# Editing a helical minibinder against a LytTR family regulator

The starting design was a 93-residue minibinder that rested its first and fourth helices against strands and loops of a LytTR family transcriptional regulator from Chryseosolibacter histidini. Nothing here was made or tested; structures and binding effects alike were computed.

Target sequence: MTAVVSVPGSSKGQVLRIGLPSLNGFYFIEIQDIIRFRSESNYTVLYSHQKQYLITRTLKSIEETLRGYNFFRIHKSHLVNLDQVVEYSRAGRGNLVMADQANLPISRFVKAHLEERLLLI

Starting binder: NNIDQQQLLILAEASLKLMDEIRRKAGIDSKAYRKVVDLLKKIKKRIKDEGKPVSERKVRKLLRYIEDFIPELKGEDRERLERHRDILKNMLQ

Co-folded model of the target and the binder:
């Protein structure tokens, strides 16, 4: 049971969908389709390839729910799917370009750890 | 007609909080400011208190009111409201 995250539900280990709160229940989306979350003051915006969704959950809570998935907190306001990174720029503090073309700042405190998580040659 | 009312309520409540922060910090109480706040309150009341849908026309009116107010803002407060404006635009698509 040690490397569950690195064994991507190949046979039966990992849930593929996440339930988002709706008025009378939950709306389910594929985790692989999620690009990133952005924290606003009182809500979080989920971005996928075709749709945004507002969630009344903290980025911290979402990060905990997604523990074991390939998401990384690059900034106090940004939780990103590392499988959706298109470009990493090291200039200055560093920035990530995501699959939706968003250009996001990287906190200086996490840059080294982020580089360990990215598969860089 | 396809506007998710729960999503709009979340945005409206967050926008009202942001508008209040702007007033308290910058002392802004212009006509443009009041038009945004008054419409946000009406939208919130209609959805939350009356259980009735808010029309696309009213959302486009809110968008116009926000755009009229944004030029009075600077810095982070302007950027935050611009993001709310963009989220609102996306709801109309």
């Amino acid at each position: 049971m040690t490397a569950v995250v690195s064994v991507p539900g190949s046979s039966k280990g990992q849930v593929l969908r996440i339930g988002l709160p709706s008025l009378n229940g939950f709306y389910f989306i594929e985790i692989q389709d999620i690009i990133r979350f952005r924290s606003e003051s009182n809500y979080t915006v989920l971005y996928s390839h075709q749709k945004q969704y507002l969630i009344t959950r903290t980025l911290k809570s979402i990060e905990e729910t997604l523990r074991g998935y390939n998401f990384f907190r690059i900034h106090k306001s940004h939780l990103v799917n590392l499988d959706q990174v298109v470009e990493y720029s090291r200039a200055g503090r560093g920035n990530l370009v995501m699959a939706d073309q968003a250009n996001l700042p990287i906190s200086r405190f996490v840059k080294a750890h982020l580089e360990e998580r990215l598969l860089l040659i | 007609n396809n506007i998710d009312q729960q999503q709009l309520l979340i945005l409206a409540e967050a926008s009202l909080k942001l508008m209040d922060e702007i007033r308290r910090k910058a002392g802004i109480d212009s006509k443009a400011y009041r038009k945004v706040v008054d419409l946000l309150k009406k939208i919130k009341k209609r959805i939350k208190d009356e259980g009735k849908p808010v029309s696309e026309r009213k959302v486009r009116k809110l968008l116009r009111y926000i755009e009229d107010f944004i030029p009075e803002l600077k810095g982070e407060d302007r950027e935050r409201l611009e993001r709310h404006r963009d989220i609102l635009k996306n709801m109309l698509q």

On binder helix 1, Gln6 met target Ser22 and Leu23, Gln7 hydrogen-bonded to the backbone of target Leu54, and Ile10 lay against target Tyr43, Leu54 and Thr56. On helix 4, Ile87 shared that largely hydrophobic patch, while Arg83 formed a salt bridge with target Glu40. Each step edited the best binder so far, the incumbent.

## Step 1: H84Y/N90S/Q93N

His84 hydrogen-bonded to target Tyr43 and Asn90 to target Gln52, while the terminal Gln93 had no steady partner. The variant came out ahead in the prediction and became the incumbent.

Tyr84 leaned on target Glu40, which gained a salt bridge from binder Arg80. Ser90 sat against target Lys51 and Gln52, bonding to the latter's backbone, and Asn93 grazed target Gln50 and Lys51. Helix 4 was probably better anchored, though no single edit could be credited.

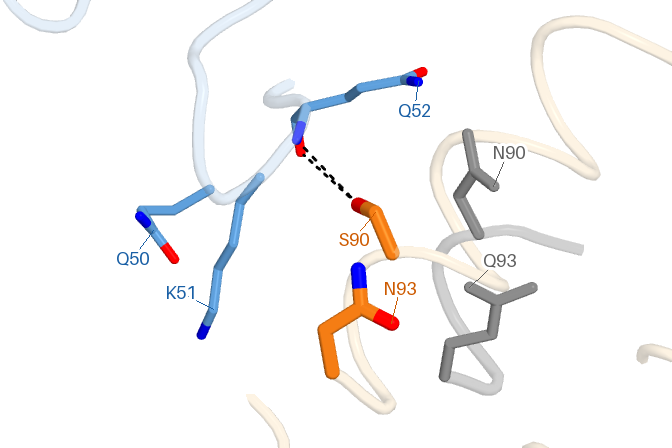
N90S and Q93N beside target Gln50, Lys51 and Gln52, with old side chains gray, new ones orange and target residues blue. Each close-up shows one of several predicted models, with close polar atoms joined by dashes; the text goes by what most predictions agree on, which may be fewer bonds.

## Step 2: L11N/R80M/N93Q

Leu11 brushed target Leu54, Arg80 paired with target Glu40, and Asn93 sat at the interface edge. Predicted affinity was far lower.

Met80 only skimmed Glu40, Asn11 put a polar amide beside Leu54, and binder Ile10 lost target Thr56. The missing salt bridge and the polarity mismatch may both have contributed.

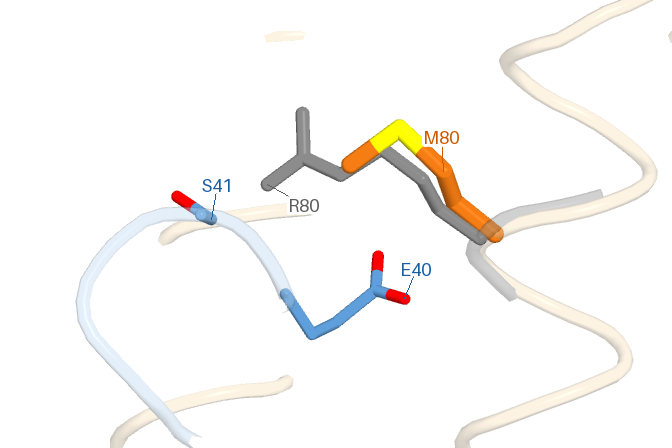
R80M near target Glu40 and Ser41.

## Step 3: Q6H/R83F/D86Q

Gln6 rested on target Ser22 and Leu23, Arg83 bridged to target Glu40 beside target Arg38, and Asp86 grazed target Gln52. The prediction put this variant far behind.

His6 kept both neighbors. Phe83 removed the repulsion with Arg38 and reached target Val45, but gave up the salt bridge, while binder Ile87 and Ser90 lost Gln52. Those losses apparently outweighed any relief.

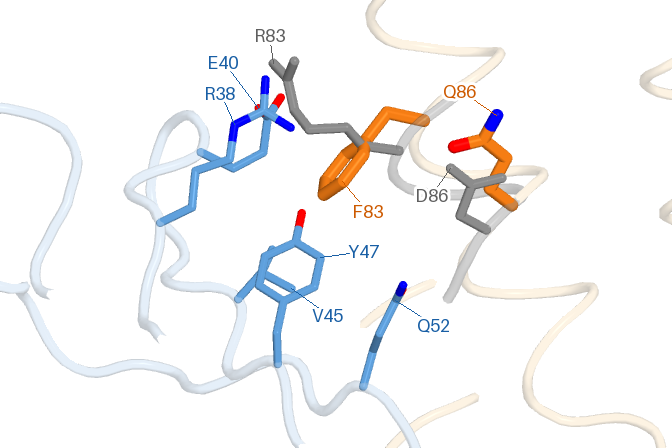
R83F and D86Q among target Arg38, Glu40, Val45 and Gln52.

## Step 4: Q6E/Y33K

Gln6 lay along target Ser22 and Leu23; Tyr33, on helix 2, had no steady target contact. Predicted affinity was essentially unchanged, and the incumbent stayed.

Glu6 held the same neighbors and hydrogen-bonded to the Leu23 backbone, while Lys33 stayed off the target. Glutamate's similar shape probably let it stand in for glutamine.

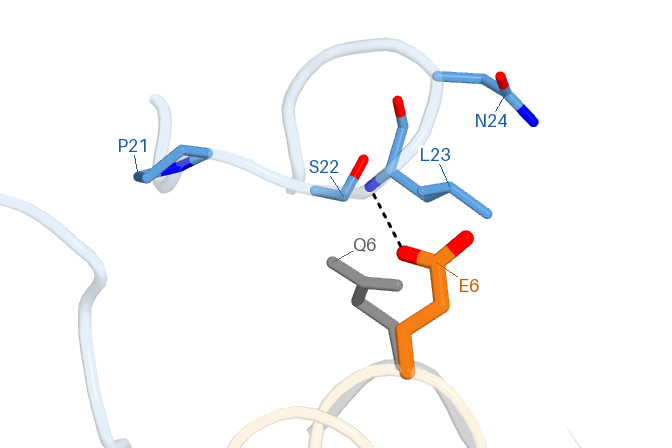
Q6E beside target Pro21, Ser22 and Leu23.

## Step 5: D4L/A14Y/R80Y

Asp4 sat in a loop clear of the target, Ala14 touched target Tyr43, and Arg80 paired with target Glu40. This combination came out behind in the prediction.

Tyr14 hydrogen-bonded to the backbone of target Asn42, and Tyr80 to target Ser41. The new bonds seemingly could not repay the lost salt bridge and binder Ile10's lost contact with Tyr43.

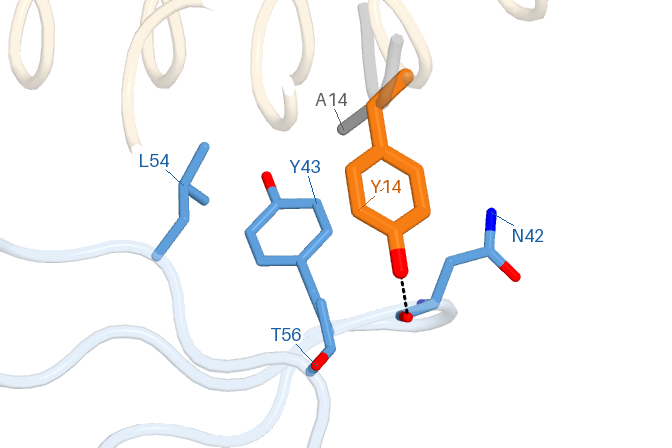
A14Y near target Asn42 and Tyr43.

## Step 6: Q6M/E13L/A14I

Gln6 contacted target Ser22 and Leu23, while Ala14 and, marginally, Glu13 met target Tyr43. The result was much lower predicted affinity.

Met6 shifted to target Pro21 and Ser22, Leu13 had no steady partner, and Ile14 reached target Leu54 as well as Tyr43. Binder Ile10 again lost target Thr56, so bulk at position 14 may have disturbed how helix 1 sat.

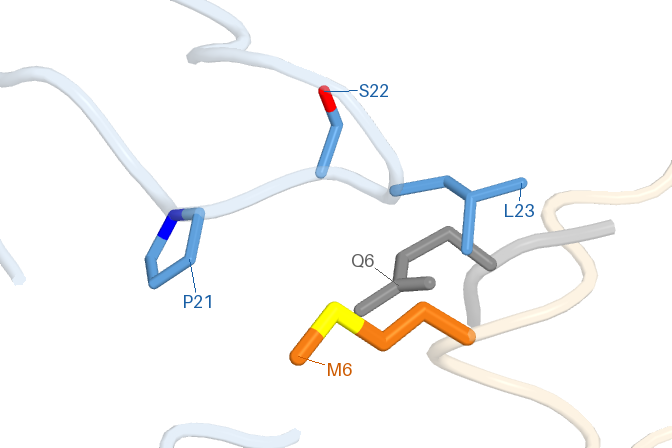
Q6M alongside target Pro21, Ser22 and Leu23.

## Step 7: D4R/S90A

Asp4 had no steady partner, whereas Ser90 touched target Lys51 and bonded to the backbone of target Gln52. The pair fell far behind in the prediction.

Neither new residue engaged the target, and binder Ile87 also lost Gln52. Removing serine's hydroxyl was the likeliest cause, although the charge reversal at position 4 was not assessed separately.

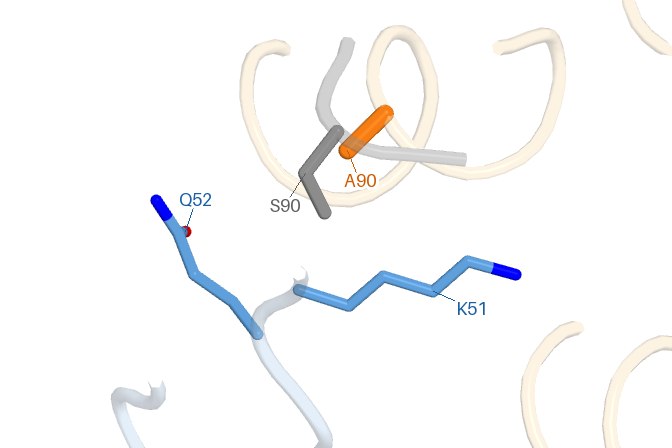
S90A next to target Lys51 and Gln52.

## Step 8: L11F/E13S/A14S

Leu11 lightly touched target Leu54; Glu13 grazed target Tyr43, on which Ala14 rested. Predicted affinity dropped far below the incumbent's.

Phe11 gained no packing for its size, Ser13 lost contact, and Ser14 brought a hydroxyl against Tyr43. Binder Ile10 lost target Thr56, again suggesting a poorly seated helix.

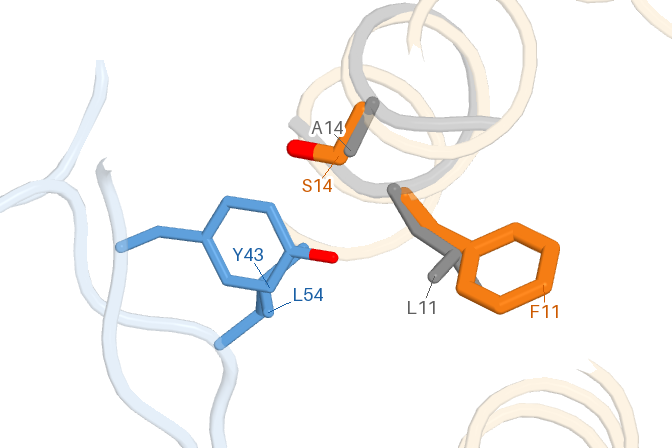
A14S and L11F by target Tyr43 and Leu54.

## Step 9: L11E/A14R

Leu11 and Ala14 faced target Leu54 and Tyr43, respectively. This variant landed far behind in the prediction.

It could not be placed reliably on the target, so its contacts were unknown. Burying charged side chains against a hydrophobic patch is costly, which offered a plausible explanation.

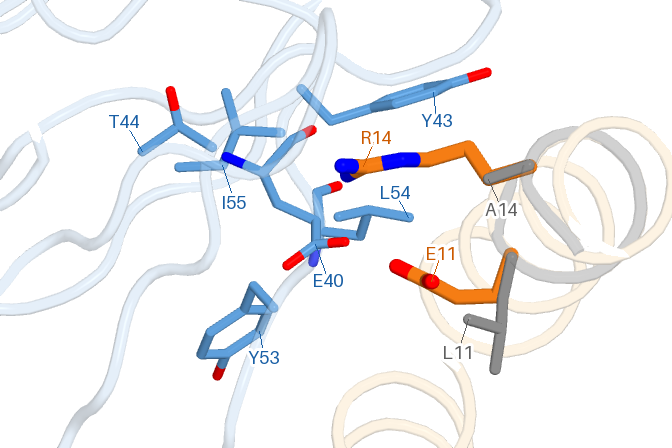
A14R and L11E, laid onto the earlier design's pose, near target Tyr43 and Leu54.

## Step 10: E13R/I87T

Glu13 skimmed target Tyr43, and Ile87 nestled among target Val45, Gln52 and Leu54. Affinity was predicted to be much lower.

Thr87 retained only Leu54 and the binder shifted, losing its Arg80 salt bridge and Ser90 hydrogen bond. Arg13 found no partner. Smaller, more polar threonine probably could not hold helix 4 in position.

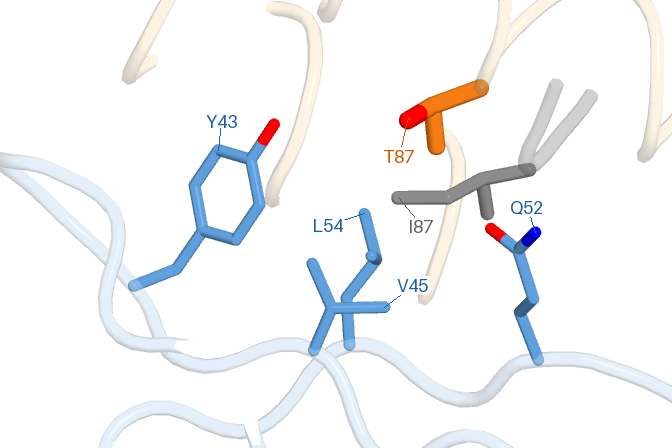
I87T amid target Tyr43, Val45, Gln52 and Leu54.

## Step 11: Q6Y/M19L

Gln6 touched target Ser22 and Leu23; Met19, farther along helix 1, had no steady target contact. Predicted affinity was higher, and both edits were carried forward.

Tyr6 spanned target Pro21, Ser22 and Leu23, and binder Tyr84 gained target Leu54. Aromatic rings often sit well against proline, making Tyr6 the likelier contributor, though Leu19 could have helped indirectly.

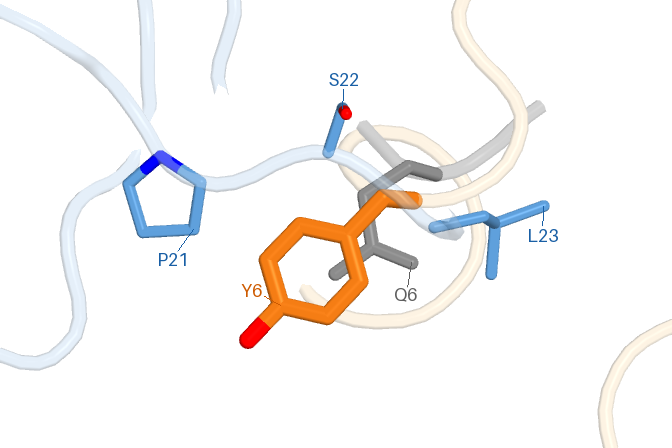
Q6Y beside target Pro21, Ser22 and Leu23.

## Step 12: E13D/L63I

Glu13 just reached target Tyr43, and Leu63, on helix 3, lay outside the interface. The prediction was about level, so neither edit was kept.

Asp13 made the same glancing contact and Ile63 none, consistent with conservative changes at peripheral positions.

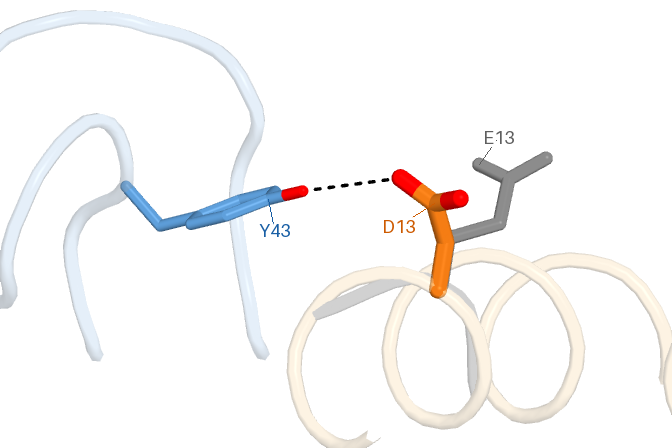
E13D near target Tyr43.

## Step 13: Y6D/R83K/D86N

Tyr6 covered target Pro21 through Leu23, Arg83 met target Arg38 and Glu40, and Asp86 brushed target Gln52. These edits came out far behind in the prediction.

Lys83 and Asn86 preserved their predecessors' contacts, including the salt bridge, but Asp6 lost Pro21. That implicated the missing ring, although the contacts alone did not explain so large a drop.

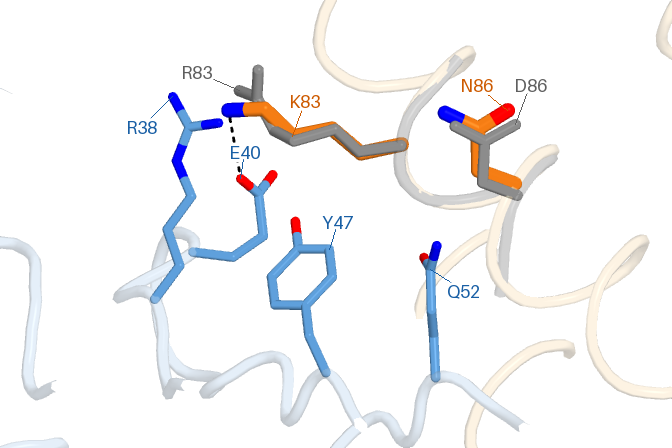
R83K and D86N near target Arg38, Glu40 and Gln52.

## Step 14: Q5Y/Q7W

Gln5 leaned on target Leu23, while Gln7 touched target Tyr53 and bonded to the backbone of target Leu54. Predicted affinity was lower.

Tyr5 made no steady contact. Trp7 reached target Leu20 and Tyr53 but lacked the backbone bond, which may have mattered more than added surface.

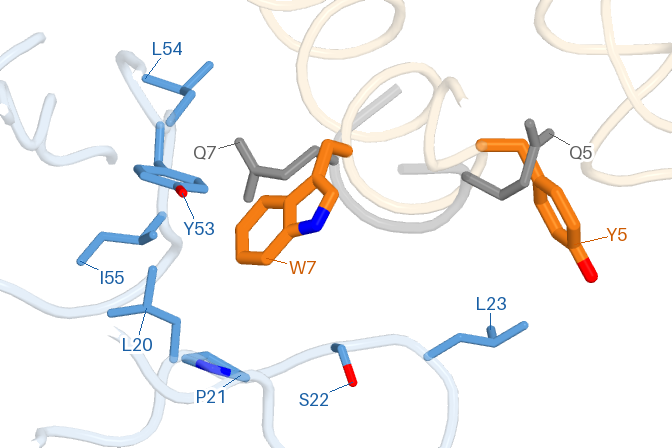
Q7W and Q5Y with target Leu20, Leu23, Tyr53 and Leu54.

## Step 15: L11V/E13D

Leu11 and Glu13 made only glancing contacts, with target Leu54 and Tyr43 respectively. The prediction placed this variant ahead, making it the incumbent.

Val11 settled against Leu54, while Asp13 stayed marginal. Binder Lys17 gained a hydrogen bond to Tyr43, and binder Ile87 reached target Tyr53. Since E13D had appeared in the neutral step 12, compact valine probably supplied the better fit.

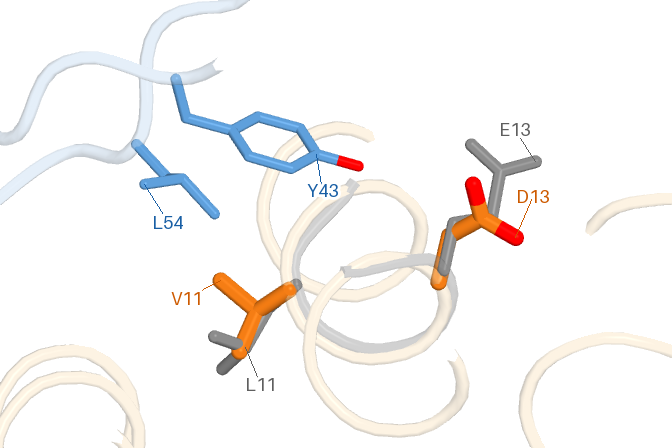
L11V and E13D by target Tyr43 and Leu54.

## Step 16: D86N/S90D

Asp86 grazed target Gln52, and Ser90 lay against target Lys51 and Gln52, bonding to the latter's backbone. The variant came out behind in the prediction.

Asn86 remained marginal. Asp90 kept Lys51 and the hydrogen bond but no longer nestled against Gln52, suggesting that a small neutral side chain fitted better.

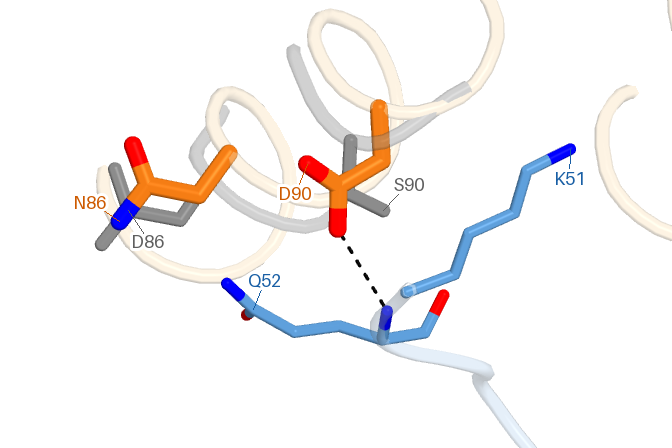
S90D and D86N beside target Lys51 and Gln52.

## Step 17: Q7L/I87T

Gln7 bonded to the backbone of target Leu54, and Ile87 contacted target Val45, Gln52, Tyr53 and Leu54. Predicted affinity was far lower.

No dependable binding arrangement emerged. Leucine's side chain cannot hydrogen-bond, and I87T had accompanied a large loss before, so both helices may have lost an anchor.

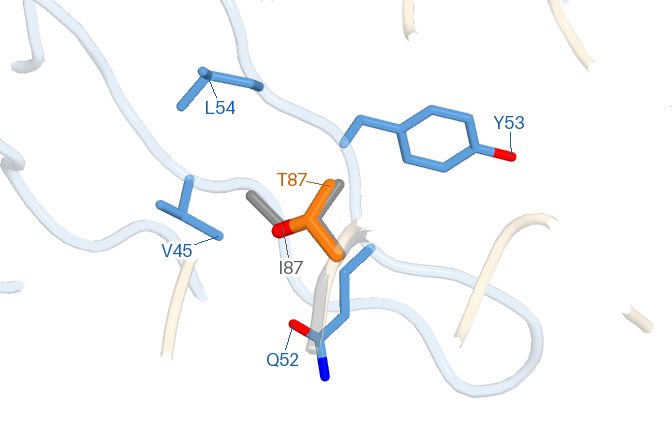
I87T, laid onto the earlier design's pose, among target Val45, Gln52, Tyr53 and Leu54.

## What this target wants from a binder

The best design came from step 15. It carried Q6Y/L11V/E13D/M19L/H84Y/N90S/Q93N and stood far ahead of the start in the prediction, with a confidently modelled interface.

Final binder: NNIDQYQLLIVADASLKLLDEIRRKAGIDSKAYRKVVDLLKKIKKRIKDEGKPVSERKVRKLLRYIEDFIPELKGEDRERLERYRDILKSMLN

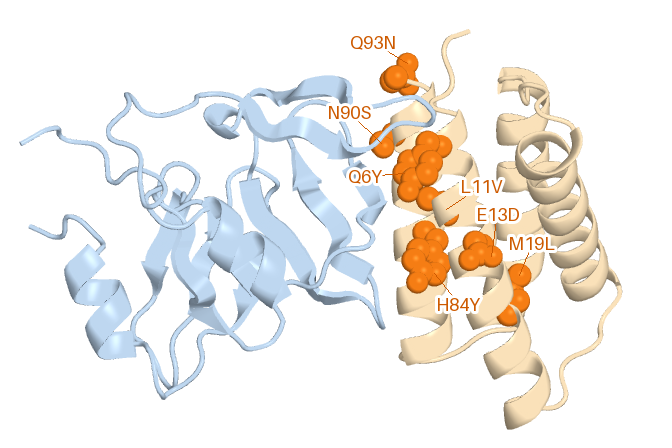
The final complex, with the target pale blue, the binder pale orange and side chains changed from the start as orange spheres.

The predictions favored close-fitting nonpolar side chains around target Tyr43 and Leu54: binder Ile10, Val11, Ala14 and Ile87. Around that core, they favored tyrosine at position 6 against target Pro21 and at 84 against target Glu40 and Leu54. Polar anchoring came from binder Gln7 and Ser90, bonded to the target's strand backbone, and from Arg80 and Arg83, paired with target Glu40.

Because edits came in groups, individual preferences remained inferences. Still, the predictions argued against bulky or polar residues at binder positions 11 and 14, against threonine at 87, and against trading the backbone hydrogen bonds or salt bridges for extra hydrophobic surface.